Client: What is the target, and where is the site?

Consultant: It is a MADS-box domain-containing protein from Capsella rubella, a member of a family of transcription factors. The site is an exposed β-strand edge and the helices beside it.

Client: The target sequence is: MAPRQKREIKFIENERSRLSTFRRRQCSIFKKADELSKIPDVEVCVLLVSPTNISYTFGKPSLINNVERNLMKELEQLEMHEELLRKRNQEELEKSKMLEKVELEDLVAFKEKLEALRADRKRRHEEMKASATLLMLSEETENKKMKIEADPREKYELQPRIPRNYVE

The starting design, a 69-residue minibinder, is: MSEFVKEMRAKLEIGGKEILEMIAEQLPDGEIILIIKPSDGFDELSDEEIEEFFKRAKKMIKKMKKMLQ

Co-folded model of the target and the binder:
Amino acid sequence: MAPRQKREIKFIENERSRLSTFRRRQCSIFKKADELSKIPDVEVCVLLVSPTNISYTFGKPSLINNVERNLMKELEQLEMHEELLRKRNQEELEKSKMLEKVELEDLVAFKEKLEALRADRKRRHEEMKASATLLMLSEETENKKMKIEADPREKYELQPRIPRNYVE
Amino acid sequence: MSEFVKEMRAKLEIGGKEILEMIAEQLPDGEIILIIKPSDGFDELSDEEIEEFFKRAKKMIKKMKKMLQ
Repeated sequence: MAPRQKREIKFIENERSRLSTFRRRQCSIFKKADELSKIPDVEVCVLLVSPTNISYTFGKPSLINNVERNLMKELEQLEMHEELLRKRNQEELEKSKMLEKVELEDLVAFKEKLEALRADRKRRHEEMKASATLLMLSEETENKKMKIEADPREKYELQPRIPRNYVE
Repeated sequence: MSEFVKEMRAKLEIGGKEILEMIAEQLPDGEIILIIKPSDGFDELSDEEIEEFFKRAKKMIKKMKKMLQ
């Protein structure tokens, strides 16, 4: 069972107090390590580094050297992994910038297409208004003599409303 | 680098921060090497916390020895 400790790790404010506390904890850990090392077929290796960067070790010298070498290899592997992740993140960043540029270029092209379609629709609307004005002037001459009641018949002007990916 | 057959790891955390790590490696001849790696703040451990950590170490060793039999 691991009791959940609520206390936070306290920073020891001065170096002398920290060294004294370190030495006491080191002694406690080494004593417990010694007790464990008495179990048959068990070798215990403890590596401590003080706040002043002095190494304190427990265990057979050959094991300590082997453990230190393995830890250095682990650090080298972690450094290589971090370097690979950094290169990968840089490649992803460059890819993201390139995609963003393409997206902006696509949006600009789409906006220009919409503006052209809008201008074409406006031109067609003006052409239709001009034609309708000429037609209304001729109908107005006839219409002065007649009053037309609203026919409930729906307006069924057939305009081809075909969505086009291409205009022109 | 040791060529081990089995490895078990355990960590002691206080306030979500790792304080000690224990690594137990079993060699082909059955020998168990226990490696204890402190992190920042290990000097703030109480005697009770150290005792509990080493009780876990004994349980790990017993578990590894049982798997060999």

How do they fit together?

Consultant: All the structures and outcomes here are computed predictions rather than measurements. The binder's third strand pairs with the target strand running through Glu43, Cys45 and Leu47. The binder's following loop and helix lie against the target helix bearing Arg25, Ile29 and Leu36.

Client: With the starting design as the current lead, what does the replacement G15Y do?

Consultant: It is predicted to be neutral. Gly15, in a binder loop, only grazes the target's Gln5 and Arg7, and tyrosine finds no lasting partner. The binder's Ile14 and Ile19 also lose their packing near the target's N-terminus, apparently at little cost. The lead is unchanged.

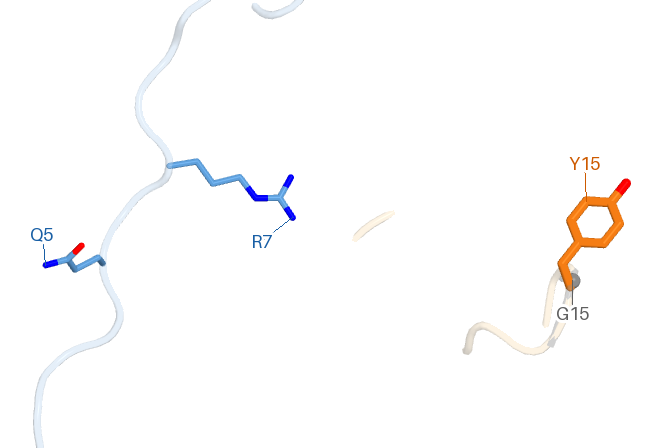
G15Y beside target Gln5 and Arg7, with the old side chain gray, the new one orange and the target's residues blue. Only one of the repeated predictions is pictured each time, with dashes for its possible hydrogen bonds; the text counts only contacts that most of the models share.

Client: And L45K, in the loop before the binder's helix?

Consultant: That is predicted to be deleterious, so leucine stays. Both residues hydrogen-bond through their backbone to the target's Arg25, but with lysine the pose shifts and binder Ile14 and Ile19 again lose their packing. A positive charge near that arginine may be unwelcome, though the contacts don't settle it.

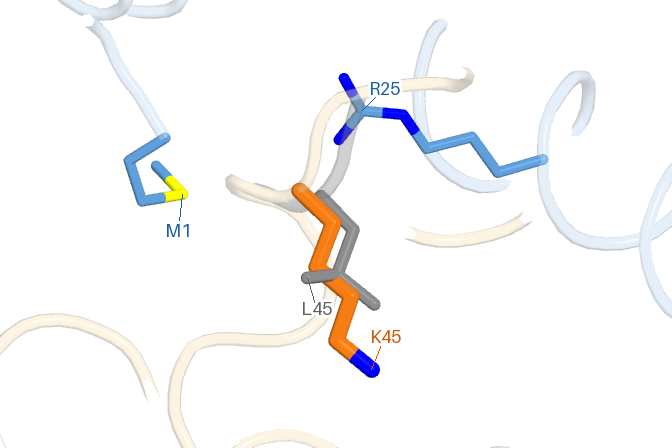
L45K with target Met1 and Arg25, the old binder overlaid on the new pose.

Client: What about I50L?

Consultant: This replacement is predicted to be severely damaging and is dropped. Ile50, on the binder's helix, rests against the target's Ile29, whereas with leucine no reliable pose emerges. The two are equal in size and both hydrophobic, which suggests that the position of the branch matters.

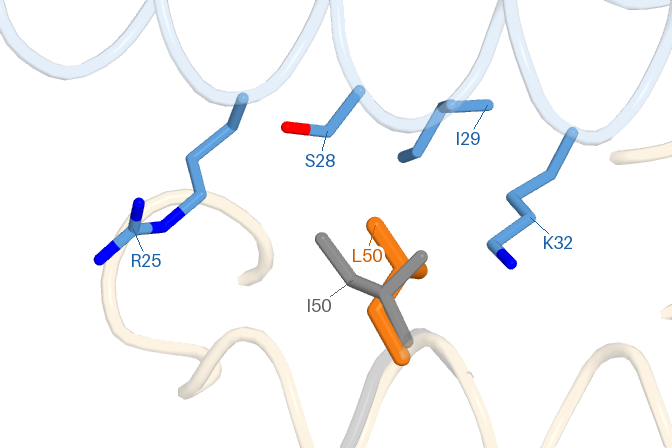
I50L overlaid on the earlier pose, with target Arg25, Ser28, Ile29 and Lys32.

Client: How does I35R fare?

Consultant: It is predicted to be strongly deleterious. Ile35 projects from the binder's pairing strand onto the target's Val67, and the arginine variant cannot be placed with confidence. A long, charged side chain is probably a poor match for that nonpolar patch. Isoleucine remains.

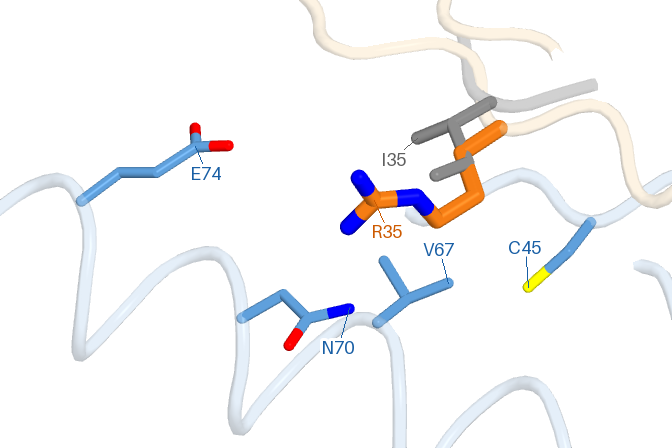
I35R with target Cys45, Val67, Asn70 and Glu74.

Client: And its neighbour, with L34F?

Consultant: Phenylalanine is predicted to be very damaging, so the lead keeps leucine. Binder Leu34 forms backbone hydrogen bonds with the target's Glu43 and Cys45 while its side chain covers Val44. The variant has no dependable binding arrangement, perhaps because a rigid ring crowds the paired strands.

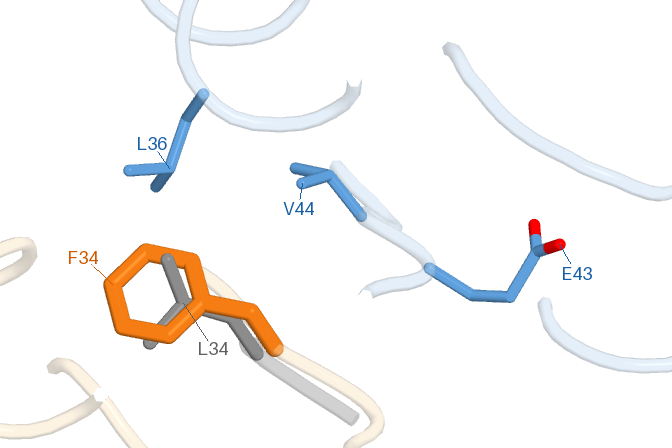
L34F with target Leu36, Glu43 and Val44.

Client: What does F54L do on the binder's helix?

Consultant: It is predicted to be highly deleterious and is not kept. Phe54 spreads across the target's Ile29, Lys32, Ala33 and Leu36, but with leucine the pose becomes uncertain. The broad ring plausibly fills the space between the helices in a way leucine does not.

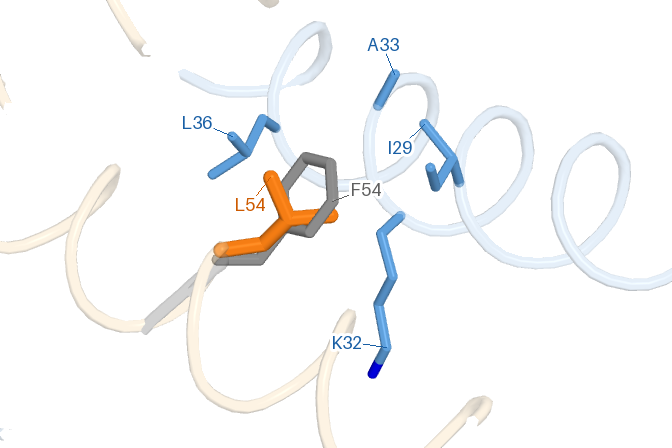
F54L overlaid on the earlier pose, with target Ile29, Lys32, Ala33 and Leu36.

Client: What about K59R, further along that helix?

Consultant: This step is predicted to be tolerated, with no real change. Neither side chain holds a contact with the target, and the positive charge is preserved. The lead stays as it is.

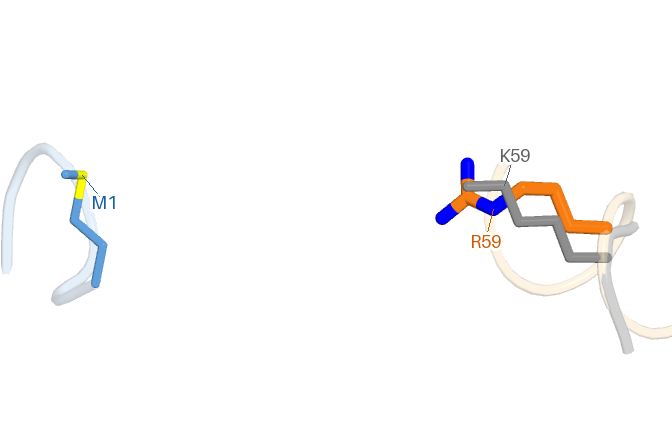
K59R with target Met1.

Client: And R56F, on the same helix?

Consultant: It is predicted to be severely damaging, so arginine stays. Binder Arg56 has no stable partner on the target, yet phenylalanine leaves the complex without a trustworthy pose. The contacts don't explain this; an effect on the binder's own fold is one possibility.

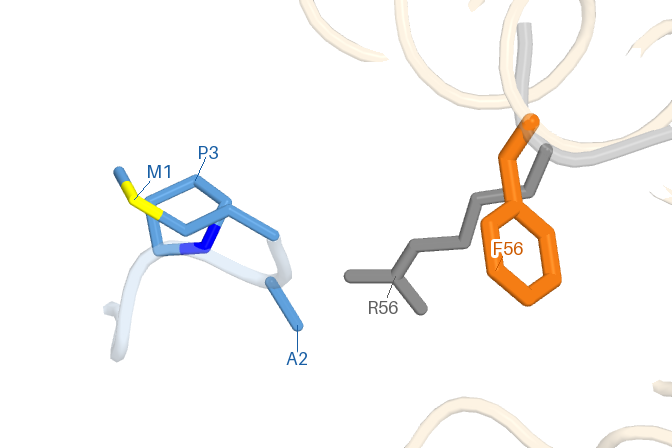
R56F overlaid on the earlier pose, with target Met1, Ala2 and Pro3.

Client: How about E13D, in the binder's first strand?

Consultant: The shorter acid is predicted to be neutral and is not adopted. Neither residue engages the target steadily. Binder Ile14 and Ile19 lose their packing around the target's Arg7 and Ile9, once more without an evident penalty.

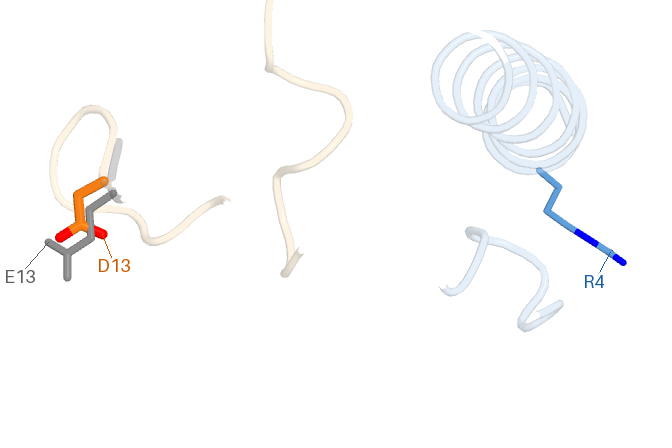
E13D with target Arg4.

Client: What happens with I19E, in the second strand?

Consultant: It is predicted to be tolerated, leaving the lead unchanged. Binder Ile19 touches the target's Ile9, and glutamate gives that up. Binder Ile14 also loses its packing on target Arg7 and Ile9, and binder Asp43 its backbone hydrogen bond to target Arg25. These contacts appear dispensable.

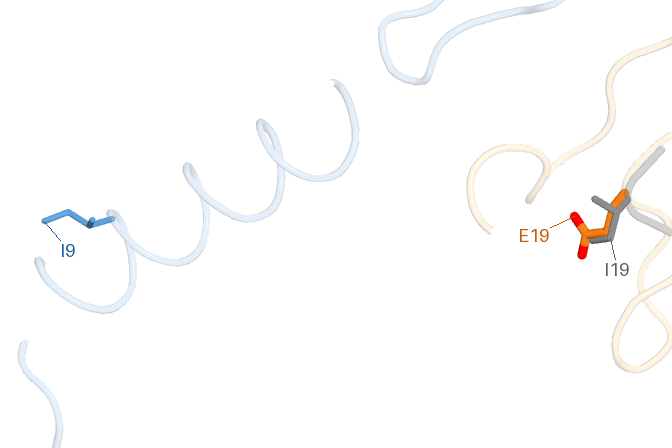
I19E with target Ile9.

Client: And I33H, back on the pairing strand?

Consultant: This replacement is predicted to be beneficial, and the variant becomes the current lead. Binder Ile33 leans on the target's Leu63; histidine keeps that contact and also lies against the target's Glu43. A flat, polar ring may suit a spot bordered by both a hydrophobic and an acidic side chain. The gain comes even though binder Ile14 and Ile19 lose their packing.

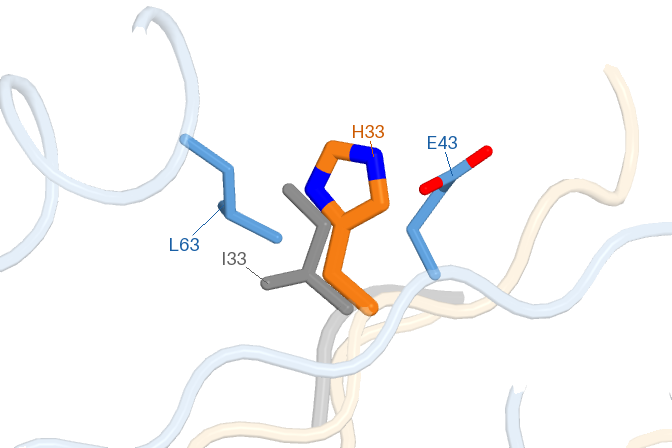
I33H with target Glu43 and Leu63.

Client: With His33 in the binder, what does P38S do?

Consultant: Serine is predicted to be advantageous, so the current lead now carries I33H/P38S. Pro38, at the end of the binder's pairing strand, sits against the target's Leu47 and Leu48 but has no backbone NH to donate. Serine still touches Leu48, pairs its backbone with Leu47 and hydrogen-bonds to the backbone of target Val49. That extended bonding probably outweighs the lost salt bridge between binder Lys37 and target Glu74.

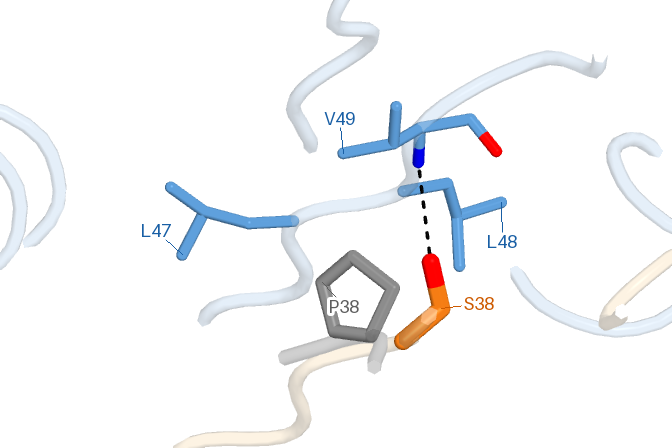
P38S with target Leu47, Leu48 and Val49.

Client: How does D47E compare with that lead?

Consultant: It is predicted to be neutral, and aspartate stays. Asp47, early in the binder's helix, forms salt bridges with the target's Arg24 and Arg25. Glutamate gives up Arg24, but keeps the bridge to Arg25, lies along it and hydrogen-bonds to target Ser28. Binder Glu51 also gains packing on target Lys32. It looks like an even trade, with either acid suiting this basic patch.

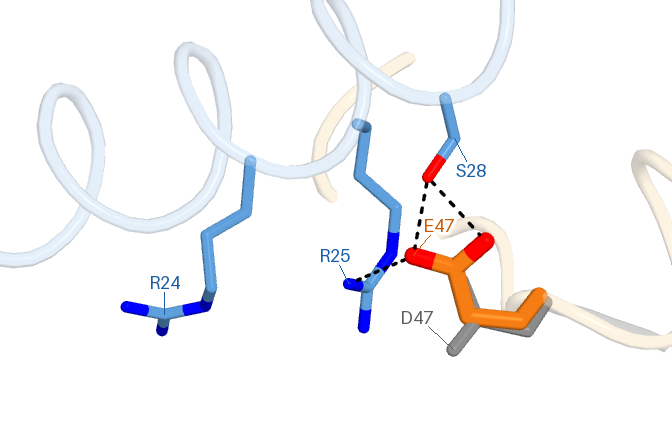
D47E with target Arg24, Arg25 and Ser28, the old binder overlaid on the new pose.

Client: What about F54Q?

Consultant: Glutamine is predicted to be deleterious, so the binder keeps Phe54. The new side chain still touches the target's Lys32 and Leu36, and hydrogen-bonds to Glu35 and the Lys32 backbone, but no longer covers Ile29 or Ala33. Binder Ala57 gains contact with target Leu36, while binder Ile50 loses target Lys32. Together with the leucine result, this suggests that the position needs a large aromatic surface, which polar bonds don't replace.

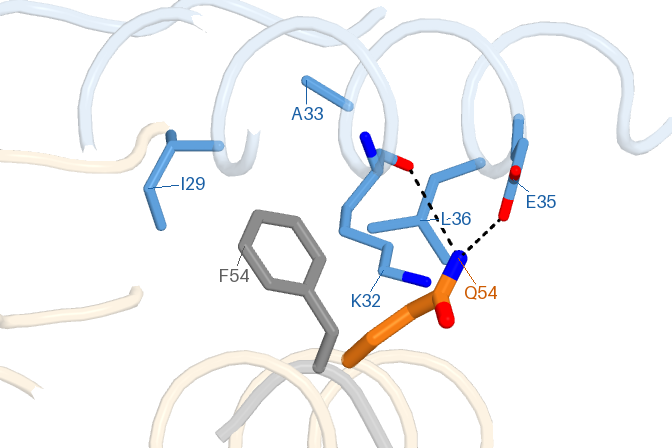
F54Q with target Ile29, Lys32, Ala33, Glu35 and Leu36.

Client: And S38L?

Consultant: It is predicted to be damaging, and serine remains. Leucine pairs its backbone with the target's Leu47 and Val49, still touches Leu48, and reaches Ile29 and Val46 as well. Binder Ile35 gains target Cys45, while binder Ile50 loses target Arg25. The added contacts don't account for a worse result. Perhaps the bulk disturbs the neighbouring helix packing, whereas serine offers hydrogen bonding in little space.

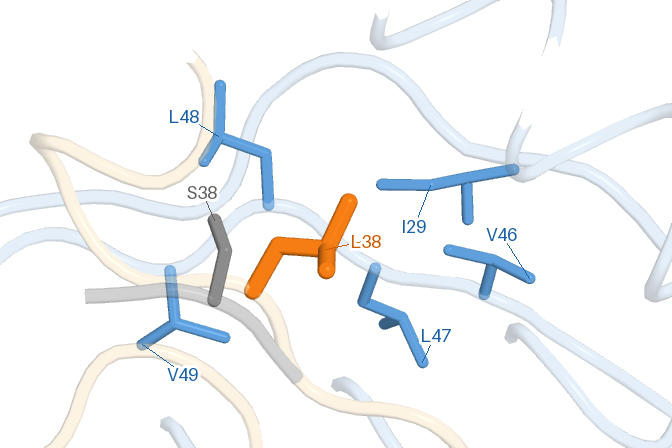
S38L with target Ile29, Val46, Leu47, Leu48 and Val49.

Client: What does L20K do?

Consultant: This step is predicted to be strongly deleterious and is discarded. Leu20, on the binder's second strand, only brushes the target's Ile29, and lysine makes no lasting contact. The salt bridge from binder Lys37 to target Glu74 returns, but does not rescue the design. So slight a contact hardly explains the loss; leucine may instead support the binder's core.

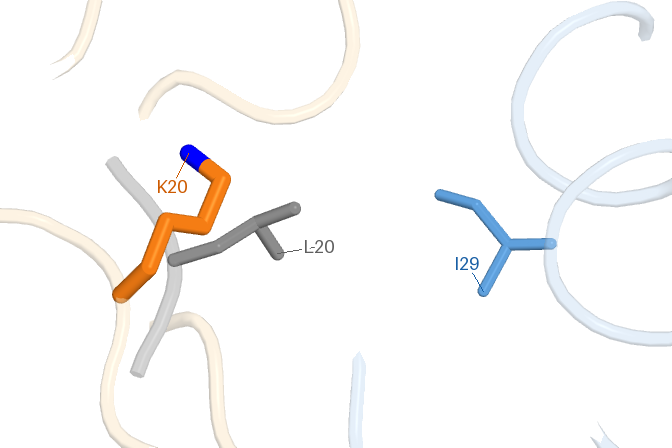
L20K with target Ile29.

Client: Which design is best overall?

Consultant: The one carrying I33H/P38S, which is predicted to be far better than the start and has a confidently modelled interface.

Its sequence is: MSEFVKEMRAKLEIGGKEILEMIAEQLPDGEIHLIIKSSDGFDELSDEEIEEFFKRAKKMIKKMKKMLQ

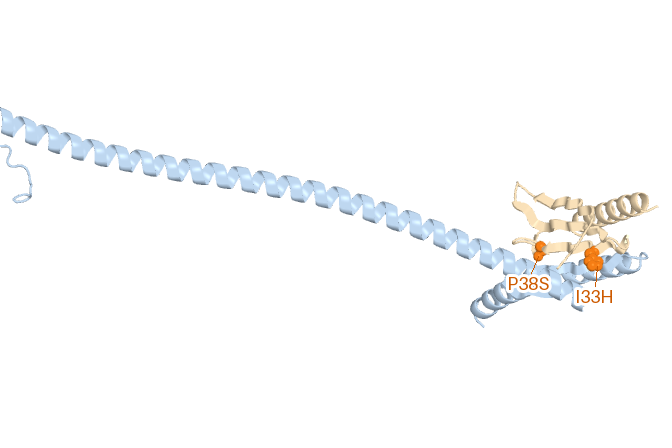
The whole final complex, with the target pale blue, the binder pale orange and the side chains changed by I33H/P38S as orange spheres.

Client: So what does this target want from a binder?

Consultant: The predictions favor a strand that pairs with the target's edge from Asp41 to Val49, through binder positions 32, 34, 36 and 38. Along it, they favor histidine at 33 beside target Glu43 and Leu63, leucine at 34 over target Val44, isoleucine at 35 on target Val67, and a small, hydrogen-bonding serine at 38.

Against the target's helix, they favor Ile50 and the aromatic Phe54 of the binder covering the patch around target Ile29, with either acid at binder position 47 facing target Arg25. Binder Phe42 and Glu51 add packing and a salt bridge, though neither is varied here. Contacts near the target's N-terminus seem optional.

In the binder, the predictions argue against a ring at 34, arginine at 35, proline or leucine at 38, and leucine at 50 or 54, as well as glutamine at 54. They also disfavor lysine at 20 or 45 and phenylalanine at 56, so a side chain that makes little contact with the target is not necessarily free to change.